# Recognising a strand-and-loop surface on an SH3 domain-containing protein

An exposed beta strand offers backbone groups for pairing, but water satisfies those groups too. On this target, an SH3 domain-containing protein from Alphaproteobacteria, strands and loops placed aromatic and methionine side chains among amides and charges. A binder had to cover the nonpolar patches without stranding their polar neighbours.

Target sequence: MAAPEDNGPRRLEVMTDGLVLYSAPATDADTRTEFPRSAVLSNLGCAAVSGEVWCKVIPLRGGNEGYVQAAYLQPAKGPDGIIPTGTDTSKQRARANDFDATSTISCAQEQGQALGQCRAAIARSGGGDATVFVTFQNGFTRHLFFTHGQFMRANATMSGVGTDTDWQLIGDTYTIRVDDQRYEMPKAFLLGK

Starting minibinder, 63 residues: NPIVYEFPAEDLWEKLPDHVRRALLEDGEITYVYNAPDGRRYNVKIELKGEWLRFKVYEIPRQ

Here is the predicted structure of the unmutated complex.
Amino acid sequence: MAAPEDNGPRRLEVMTDGLVLYSAPATDADTRTEFPRSAVLSNLGCAAVSGEVWCKVIPLRGGNEGYVQAAYLQPAKGPDGIIPTGTDTSKQRARANDFDATSTISCAQEQGQALGQCRAAIARSGGGDATVFVTFQNGFTRHLFFTHGQFMRANATMSGVGTDTDWQLIGDTYTIRVDDQRYEMPKAFLLGK
Amino acid sequence: NPIVYEFPAEDLWEKLPDHVRRALLEDGEITYVYNAPDGRRYNVKIELKGEWLRFKVYEIPRQ
């Protein structure tokens, strides 16, 4: 399978229990971890090595990269049912003001503040990959980044890049905190449904 | 809507912490909260625009 840079799938799904992650593309290499069936991995590209196809992968939320046997993988569908291919362009599109939709979402600009209203604009790249710009009533905009339907991080703050965030998906609503700011965003807005 | 200030990047660059420089180079911007002595609070966005650092200052409404 090609890497996303070559129009391949962004993510791969594990089709067997106990799929071993190796340090090199060989079954006698050191092992790093195992994945259960249905685990979703980032695709870093596949190649034939000694007559067997191996894929370089990294766990979705980070961790050690390594090699798995391609025979136990398939392209992964996102939560929208789409297999995203090619690189995720949602950040570049959002920076260019190229959005697919806008909506009003609940938000709070400070700790302890009651939820009010923010304007959200989204650039989607399929498979649950998206960038969301959320504008508070004072005009300040926060950038929220999603991969595979999961909140990954916000744009940088002086208090720390990616270290002062928390999130949950409760039912059909994302609840996200970035420092003292809070957001409630429908899953349907992320997925376009 | 924000108050905008611009400074030559070369005047400030060496005074910025490393993580701020990285964010400006990688993301083009970084944000923070400024607490003024009179109790007013502001969202501040610093943008790297060519040879300039642009400070956009947004007053946070009082509760």
């Amino acid at each position: 399978m090609a890497a996303p840079e070559d129009n391949g799938p962004r993510r791969l799904e594990v089709m067997t229990d106990g799929l071993v992650l190796y340090s090199a593309p060989a079954t006698d290499a050191d092992t790093r971890t195992e994945f259960p069936r249905s685990a979703v991995l980032s695709n870093l590209g596949c190649a034939a090595v000694s007559g067997e196809v191996w894929c370089k992968v990294i766990p979705l939320r980070g961790g050690n990269e390594g090699y798995v046997q391609a025979a136990y993988l398939q392209p992964a569908k996102g939560p929208d049912g789409i297999i995203p291919t090619g690189t995720d362009t949602s950040k570049q599109r959002a920076r260019a003001n190229d959005f697919d939709a806008t909506s009003t979402i609940s938000c709070a600009q400070e700790q302890g503040q009651a939820l009010g209203q923010c304007r959200a604009a989204i650039a989607r790249s399929g498979g649950g990959d998206a960038t969301v710009f959320v504008t508070f009533q004072n005009g300040f905009t926060r950038h929220l980044f999603f991969t595979h339907g999961q909140f990954m991080r916000a744009n940088a703050t002086m208090s720390g890049v990616g270290t002062d965030t928390d999130w949950q998906l409760i039912g059909d609503t994302y609840t996200i905190r970035v420092d003292d700011q809070r957001y409630e965003m429908p899953k349907a807005f992320l997925l376009g449904k | 809507n924000p108050i905008v200030y611009e400074f030559p990047a070369e005047d400030l660059w060496e005074k910025l912490p490393d993580h701020v420089r990285r964010a400006l180079l990688e993301d083009g911007e970084i944000t923070y909260v400024y607490n003024a002595p009179d109790g007013r609070r502001y969202n501040v966005k610093i943008e790297l625009k060519g040879e300039w650092l642009r400070f956009k200052v947004y007053e946070i409404p009082r509760q």

The binder's second strand paired through T31 with the backbone of target A156 and M158, while its third and fourth strands lay against the region around target F140. Each mutant was compared with the template, the best design at that point. All structures and binding outcomes here were computed, and none was measured.

## Y to H at position 58

Binder Y58, on the fourth strand, rested against target N138, G139 and F140. Assessed against the target, the histidine mutant showed a large predicted loss in affinity. It could not be placed reliably on the target. The smaller, more polar ring probably covered this patch less well than tyrosine.

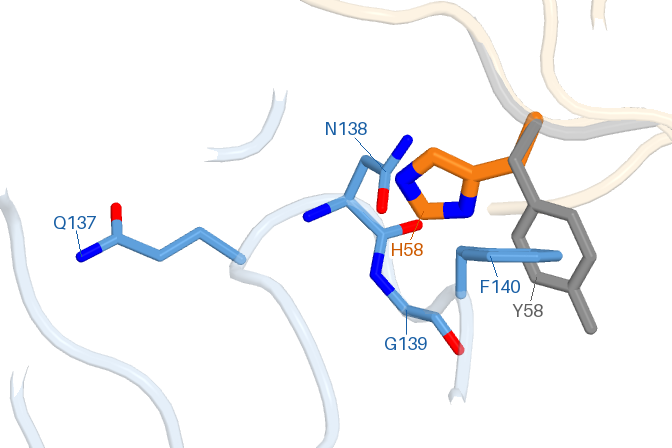
Y to H at position 58, overlaid on the template's pose near target N138, G139 and F140, with the old side chain gray, the new one orange and target residues blue. Only one of the repeated predictions is pictured each time, with dashes for its possible hydrogen bonds; some don't hold up in repeat predictions, and the text doesn't count them.

## K to E at position 45

Binder K45, on the third strand, lay against target F140 and hydrogen-bonded to the backbone of T141. With glutamate there, the predicted interaction suffered. E45 only grazed F140, and binder T31 lost its bond to target R142, although new contacts formed elsewhere. A shorter, acidic side chain was probably poor cover for an aromatic ring, and it could not donate a hydrogen bond.

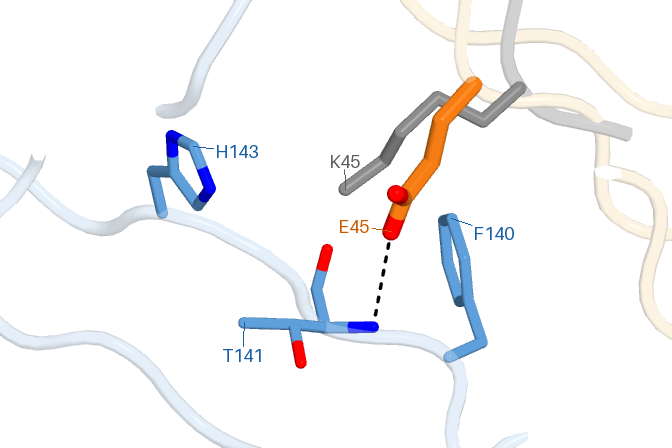
K to E at position 45, with target F140, T141 and H143.

## I to V at position 30

Binder I30, on the second strand, nestled against target A156, T157 and M158. Carrying valine, the binder was impaired in predicted binding relative to the template. V30 reached only M158. Removing a methylene group apparently left the patch underfilled, and new hydrogen bonds elsewhere did not compensate.

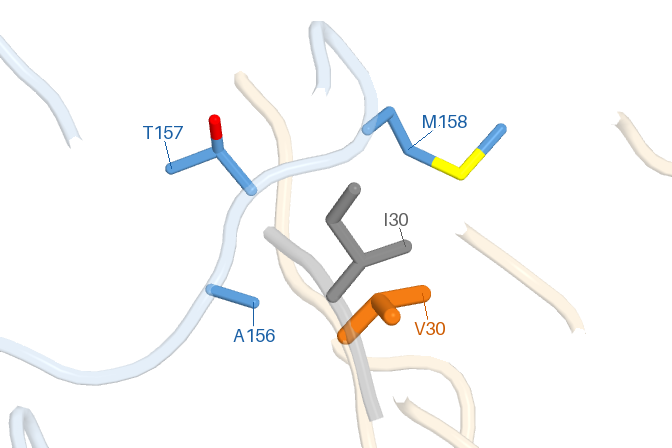
I to V at position 30, with target A156, T157 and M158.

## N to Q at position 43

Binder N43, on the third strand, hydrogen-bonded to target Q109 and N138 while lying against F140. With glutamine, the binder was expected to bind far less readily. No dependable binding geometry emerged. Since the amide was retained, the likely difficulty was reach: the longer side chain would have carried it past its partners.

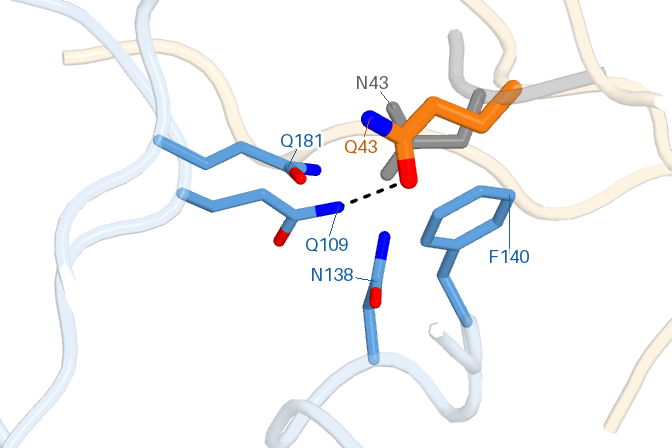
N to Q at position 43, with target Q109, N138, F140 and Q181.

## V to D at position 4, Y to R at position 58 and Q to R at position 63

Binder V4 had no lasting target contact, Y58 covered target N138 to F140, and the terminal Q63 touched target Q113. By the model's reckoning, this mutant was a far weaker binder than the template. Its placement was uncertain. Losing the tyrosine ring may have sufficed, as the histidine mutant suggested, but aspartate could also have unsettled the binder's first strand.

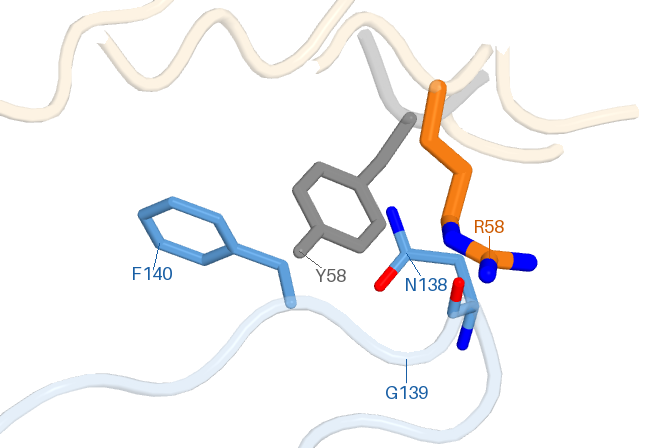
Y to R at position 58, overlaid on the template's pose near target N138, G139 and F140.

## N to I at position 43

The template's N43 bridged target Q109 and N138 beside F140. The isoleucine mutant showed a large loss in computed affinity. No trustworthy arrangement of the complex was found. Isoleucine was similar in size but could not hydrogen-bond to the target's amides. Together with the glutamine result, this suggested a need for both polarity and short reach.

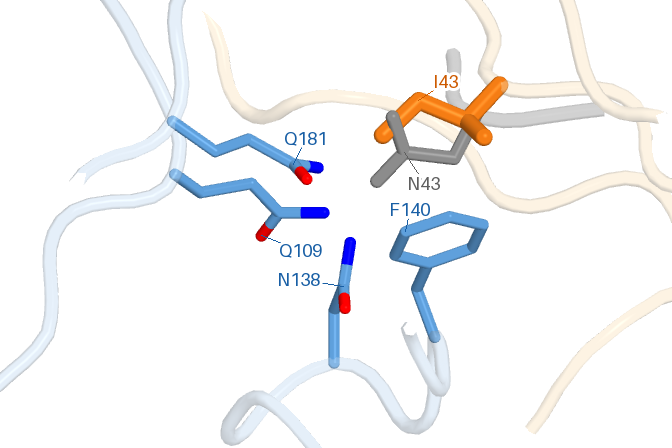
N to I at position 43, with target Q109, N138, F140 and Q181.

## I to F at position 30

Binder I30 occupied the patch formed by target A156, T157 and M158. The modelled interaction suffered when phenylalanine replaced it. F30 touched the same residues, but binder V20 lost contact with target M158. The ring may have crowded its neighbours, so that isoleucine fitted better than either a smaller or a larger side chain.

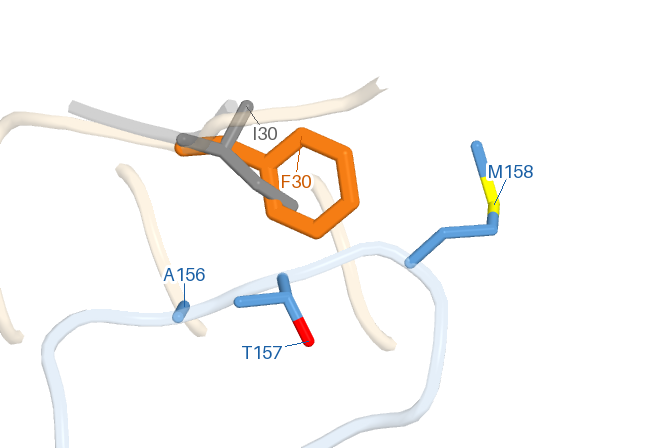
I to F at position 30, with target A156, T157 and M158.

## Y to W at position 32

Binder Y32, on the second strand, leaned on target M158. Carrying tryptophan, the binder improved in predicted binding, and this mutant became the template. W32 still met M158, and its broader ring plausibly suited the polarisable methionine side chain. Elsewhere, the backbone of binder E26 bonded to target K91, and binder D27 engaged target N155 and A156. Binder T31 gave up hydrogen bonds to target R142 and A156, though its backbone pairing remained.

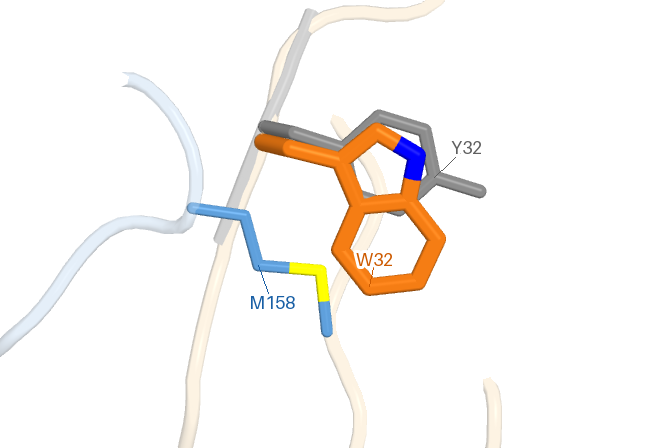
Y to W at position 32, with target M158.

## E to T at position 29

In the new template, binder E29 lay against target H143 and hydrogen-bonded to N155. With threonine, the binder was predicted to bind less readily. T29 touched H143 and N155 but did not make the hydrogen bond, probably because it was too short. A regained bond from binder K45 to the backbone of target T141 did not offset the change.

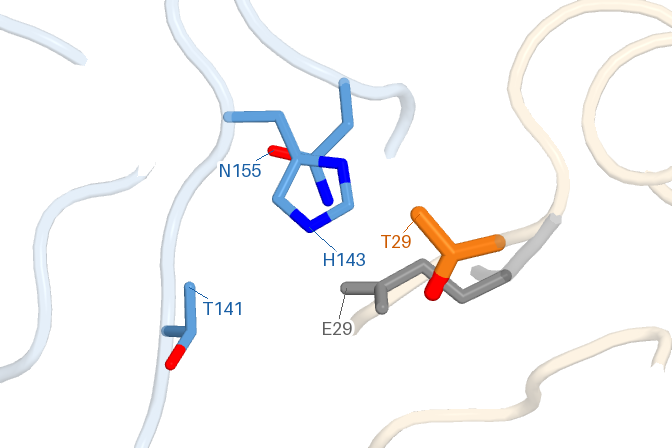
E to T at position 29, with target T141, H143 and N155.

## L to Q at position 24, N to F at position 43 and Y to T at position 58

Binder L24, in the second helix, only brushed target R95, while N43 and Y58 both met target N138 and F140. The model rated this mutant a far weaker binder than the template. It had no well-defined position on the target. Two previously sensitive positions had changed together, so neither could be singled out, and the effect of Q24 remained unknown.

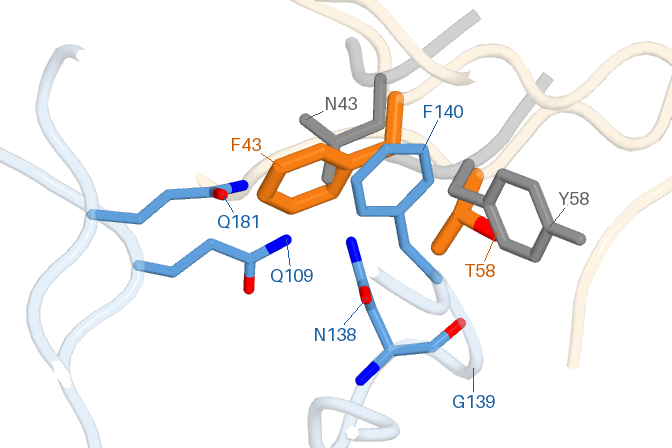
N to F at position 43 and Y to T at position 58, overlaid on the template's pose near target Q109, N138, G139, F140 and Q181.

## N to G at position 1

Binder N1 made only glancing contact with target N138. The glycine mutant showed essentially no change in predicted affinity, and the template was kept. G1 had no persistent target contact, while binder T31 recovered its bond to target R142. The terminal side chain seemingly contributed little.

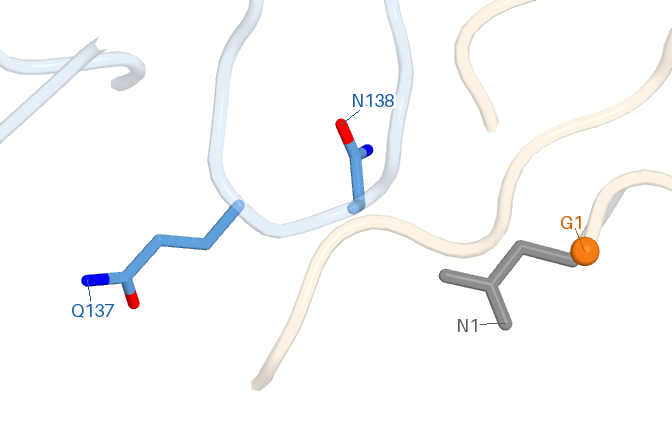
N to G at position 1, with target Q137 and N138.

## N to K at position 43, I to N at position 60 and Q to H at position 63

Binder N43 bonded to target Q109 and N138, while in the binder's tail I60 touched target E110 and Q63 touched Q113. The predicted interaction suffered severely. K43 lay against target Q109 and F140 and formed a salt bridge with E110, but lacked asparagine's hydrogen bonds. N60 bonded to E110, and H63 had no regular partner. Earlier results made position 43 the likeliest cause, although this mutant did not isolate it.

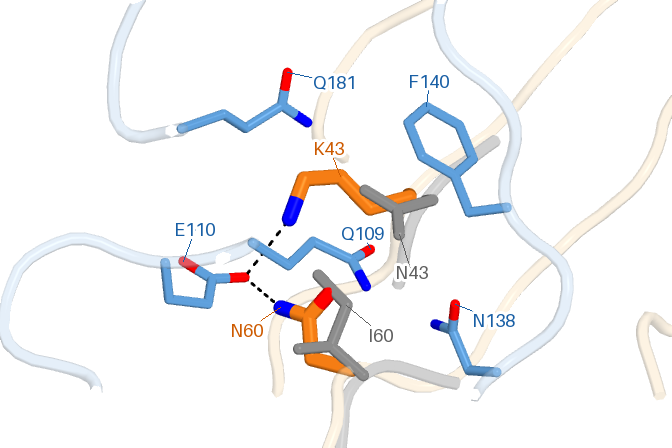
N to K at position 43 and I to N at position 60, with target Q109, E110, N138, F140 and Q181.

## E to T at position 29, R to E at position 54 and I to N at position 60

Binder E29 engaged target H143 and N155, R54 had no lasting target contact, and I60 rested on target E110. Carrying these mutations, the binder improved in computed binding, and all three passed into the template.

N60 hydrogen-bonded to target Q109, E110 and N138, although binder N43 released N138. Binder R41 gained a salt bridge with target D180, and binder T31 a bond to target N155. T29 touched H143 and N155, while E54 stayed clear of the target. An amide in this polar corner was a plausible source of the gain, especially as threonine at 29 had been unfavourable alone. However, N60 was never tested singly, and E54 might have acted through overall charge or folding.

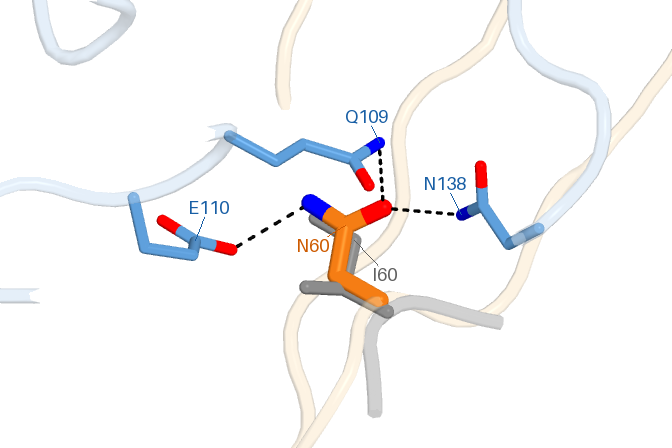
I to N at position 60, with target Q109, E110 and N138.

## K to M at position 45

In this template, binder K45 only skimmed target F140 and T141. With methionine, the binder was expected to bind more readily, and the mutant became the template. M45 settled against F140, although binder H19 and T31 lost hydrogen bonds to target M158 and N155, respectively. Taken with the glutamate result, this suggested that the ring preferred a long, nonpolar neighbour to a charged one.

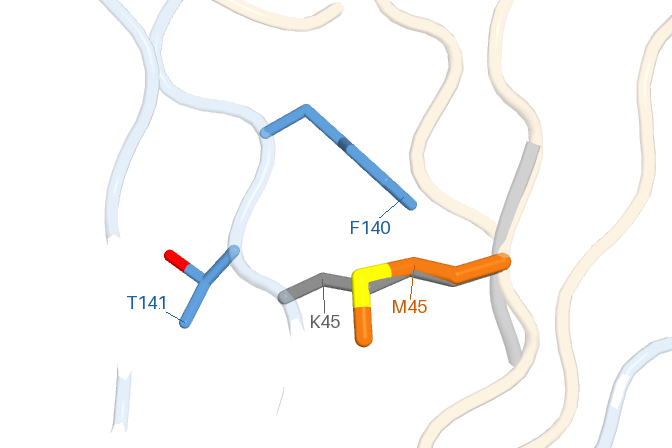
K to M at position 45, with target F140 and T141.

## L to W at position 48

Binder L48, on the third strand, was in marginal contact with target R95. By the model's reckoning, the tryptophan mutant was about as good a binder as the template, and it was not adopted. W48 also only brushed R95, so the added ring apparently found little to cover.

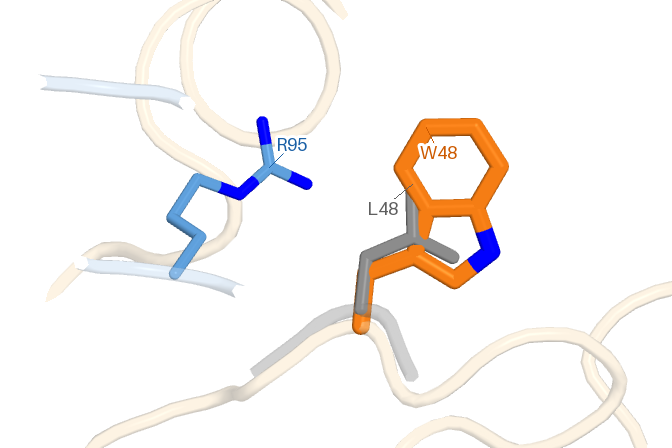
L to W at position 48, with target R95.

## The resulting design

The best design carried T29, W32, M45, E54 and N60. It had a confidently modelled interface and was predicted to bind far better than the starting minibinder.

Final sequence: NPIVYEFPAEDLWEKLPDHVRRALLEDGTITWVYNAPDGRRYNVMIELKGEWLEFKVYENPRQ

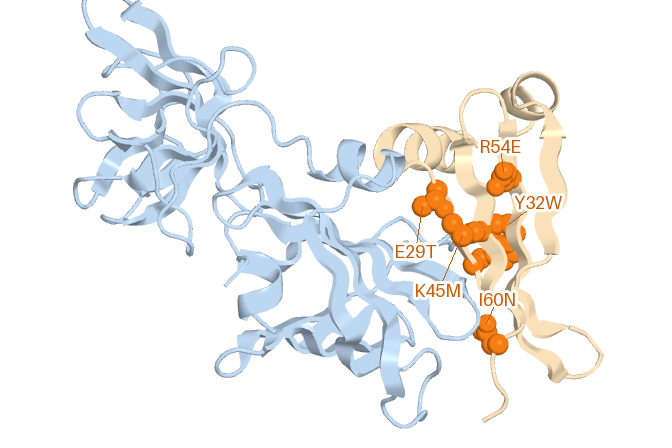
The final complex, with the target pale blue, the binder pale orange and side chains differing from the start as orange spheres.

## What the target wanted from a binder

The predictions favoured backbone pairing between binder T31 and target A156 and M158, flanked by well-fitted nonpolar groups: isoleucine at 30 and tryptophan at 32, with binder V20 also against M158. Around target F140, they favoured tyrosine at 58, methionine at 45 and the short amide of asparagine at 43.

The border of the best model was polar. Binder N60 met target Q109, E110 and N138, binder R41 paired with target E110 and D180, and binder E26 and D27 engaged target K91 and R153. These contacts were not tested individually.

The predictions argued most strongly against replacing N43 or Y58, and also against valine or phenylalanine at 30 and an acid at 45. Threonine at 29 was unfavourable alone and was retained only in combination, while the mutations at the peripheral positions 1 and 48 made little difference.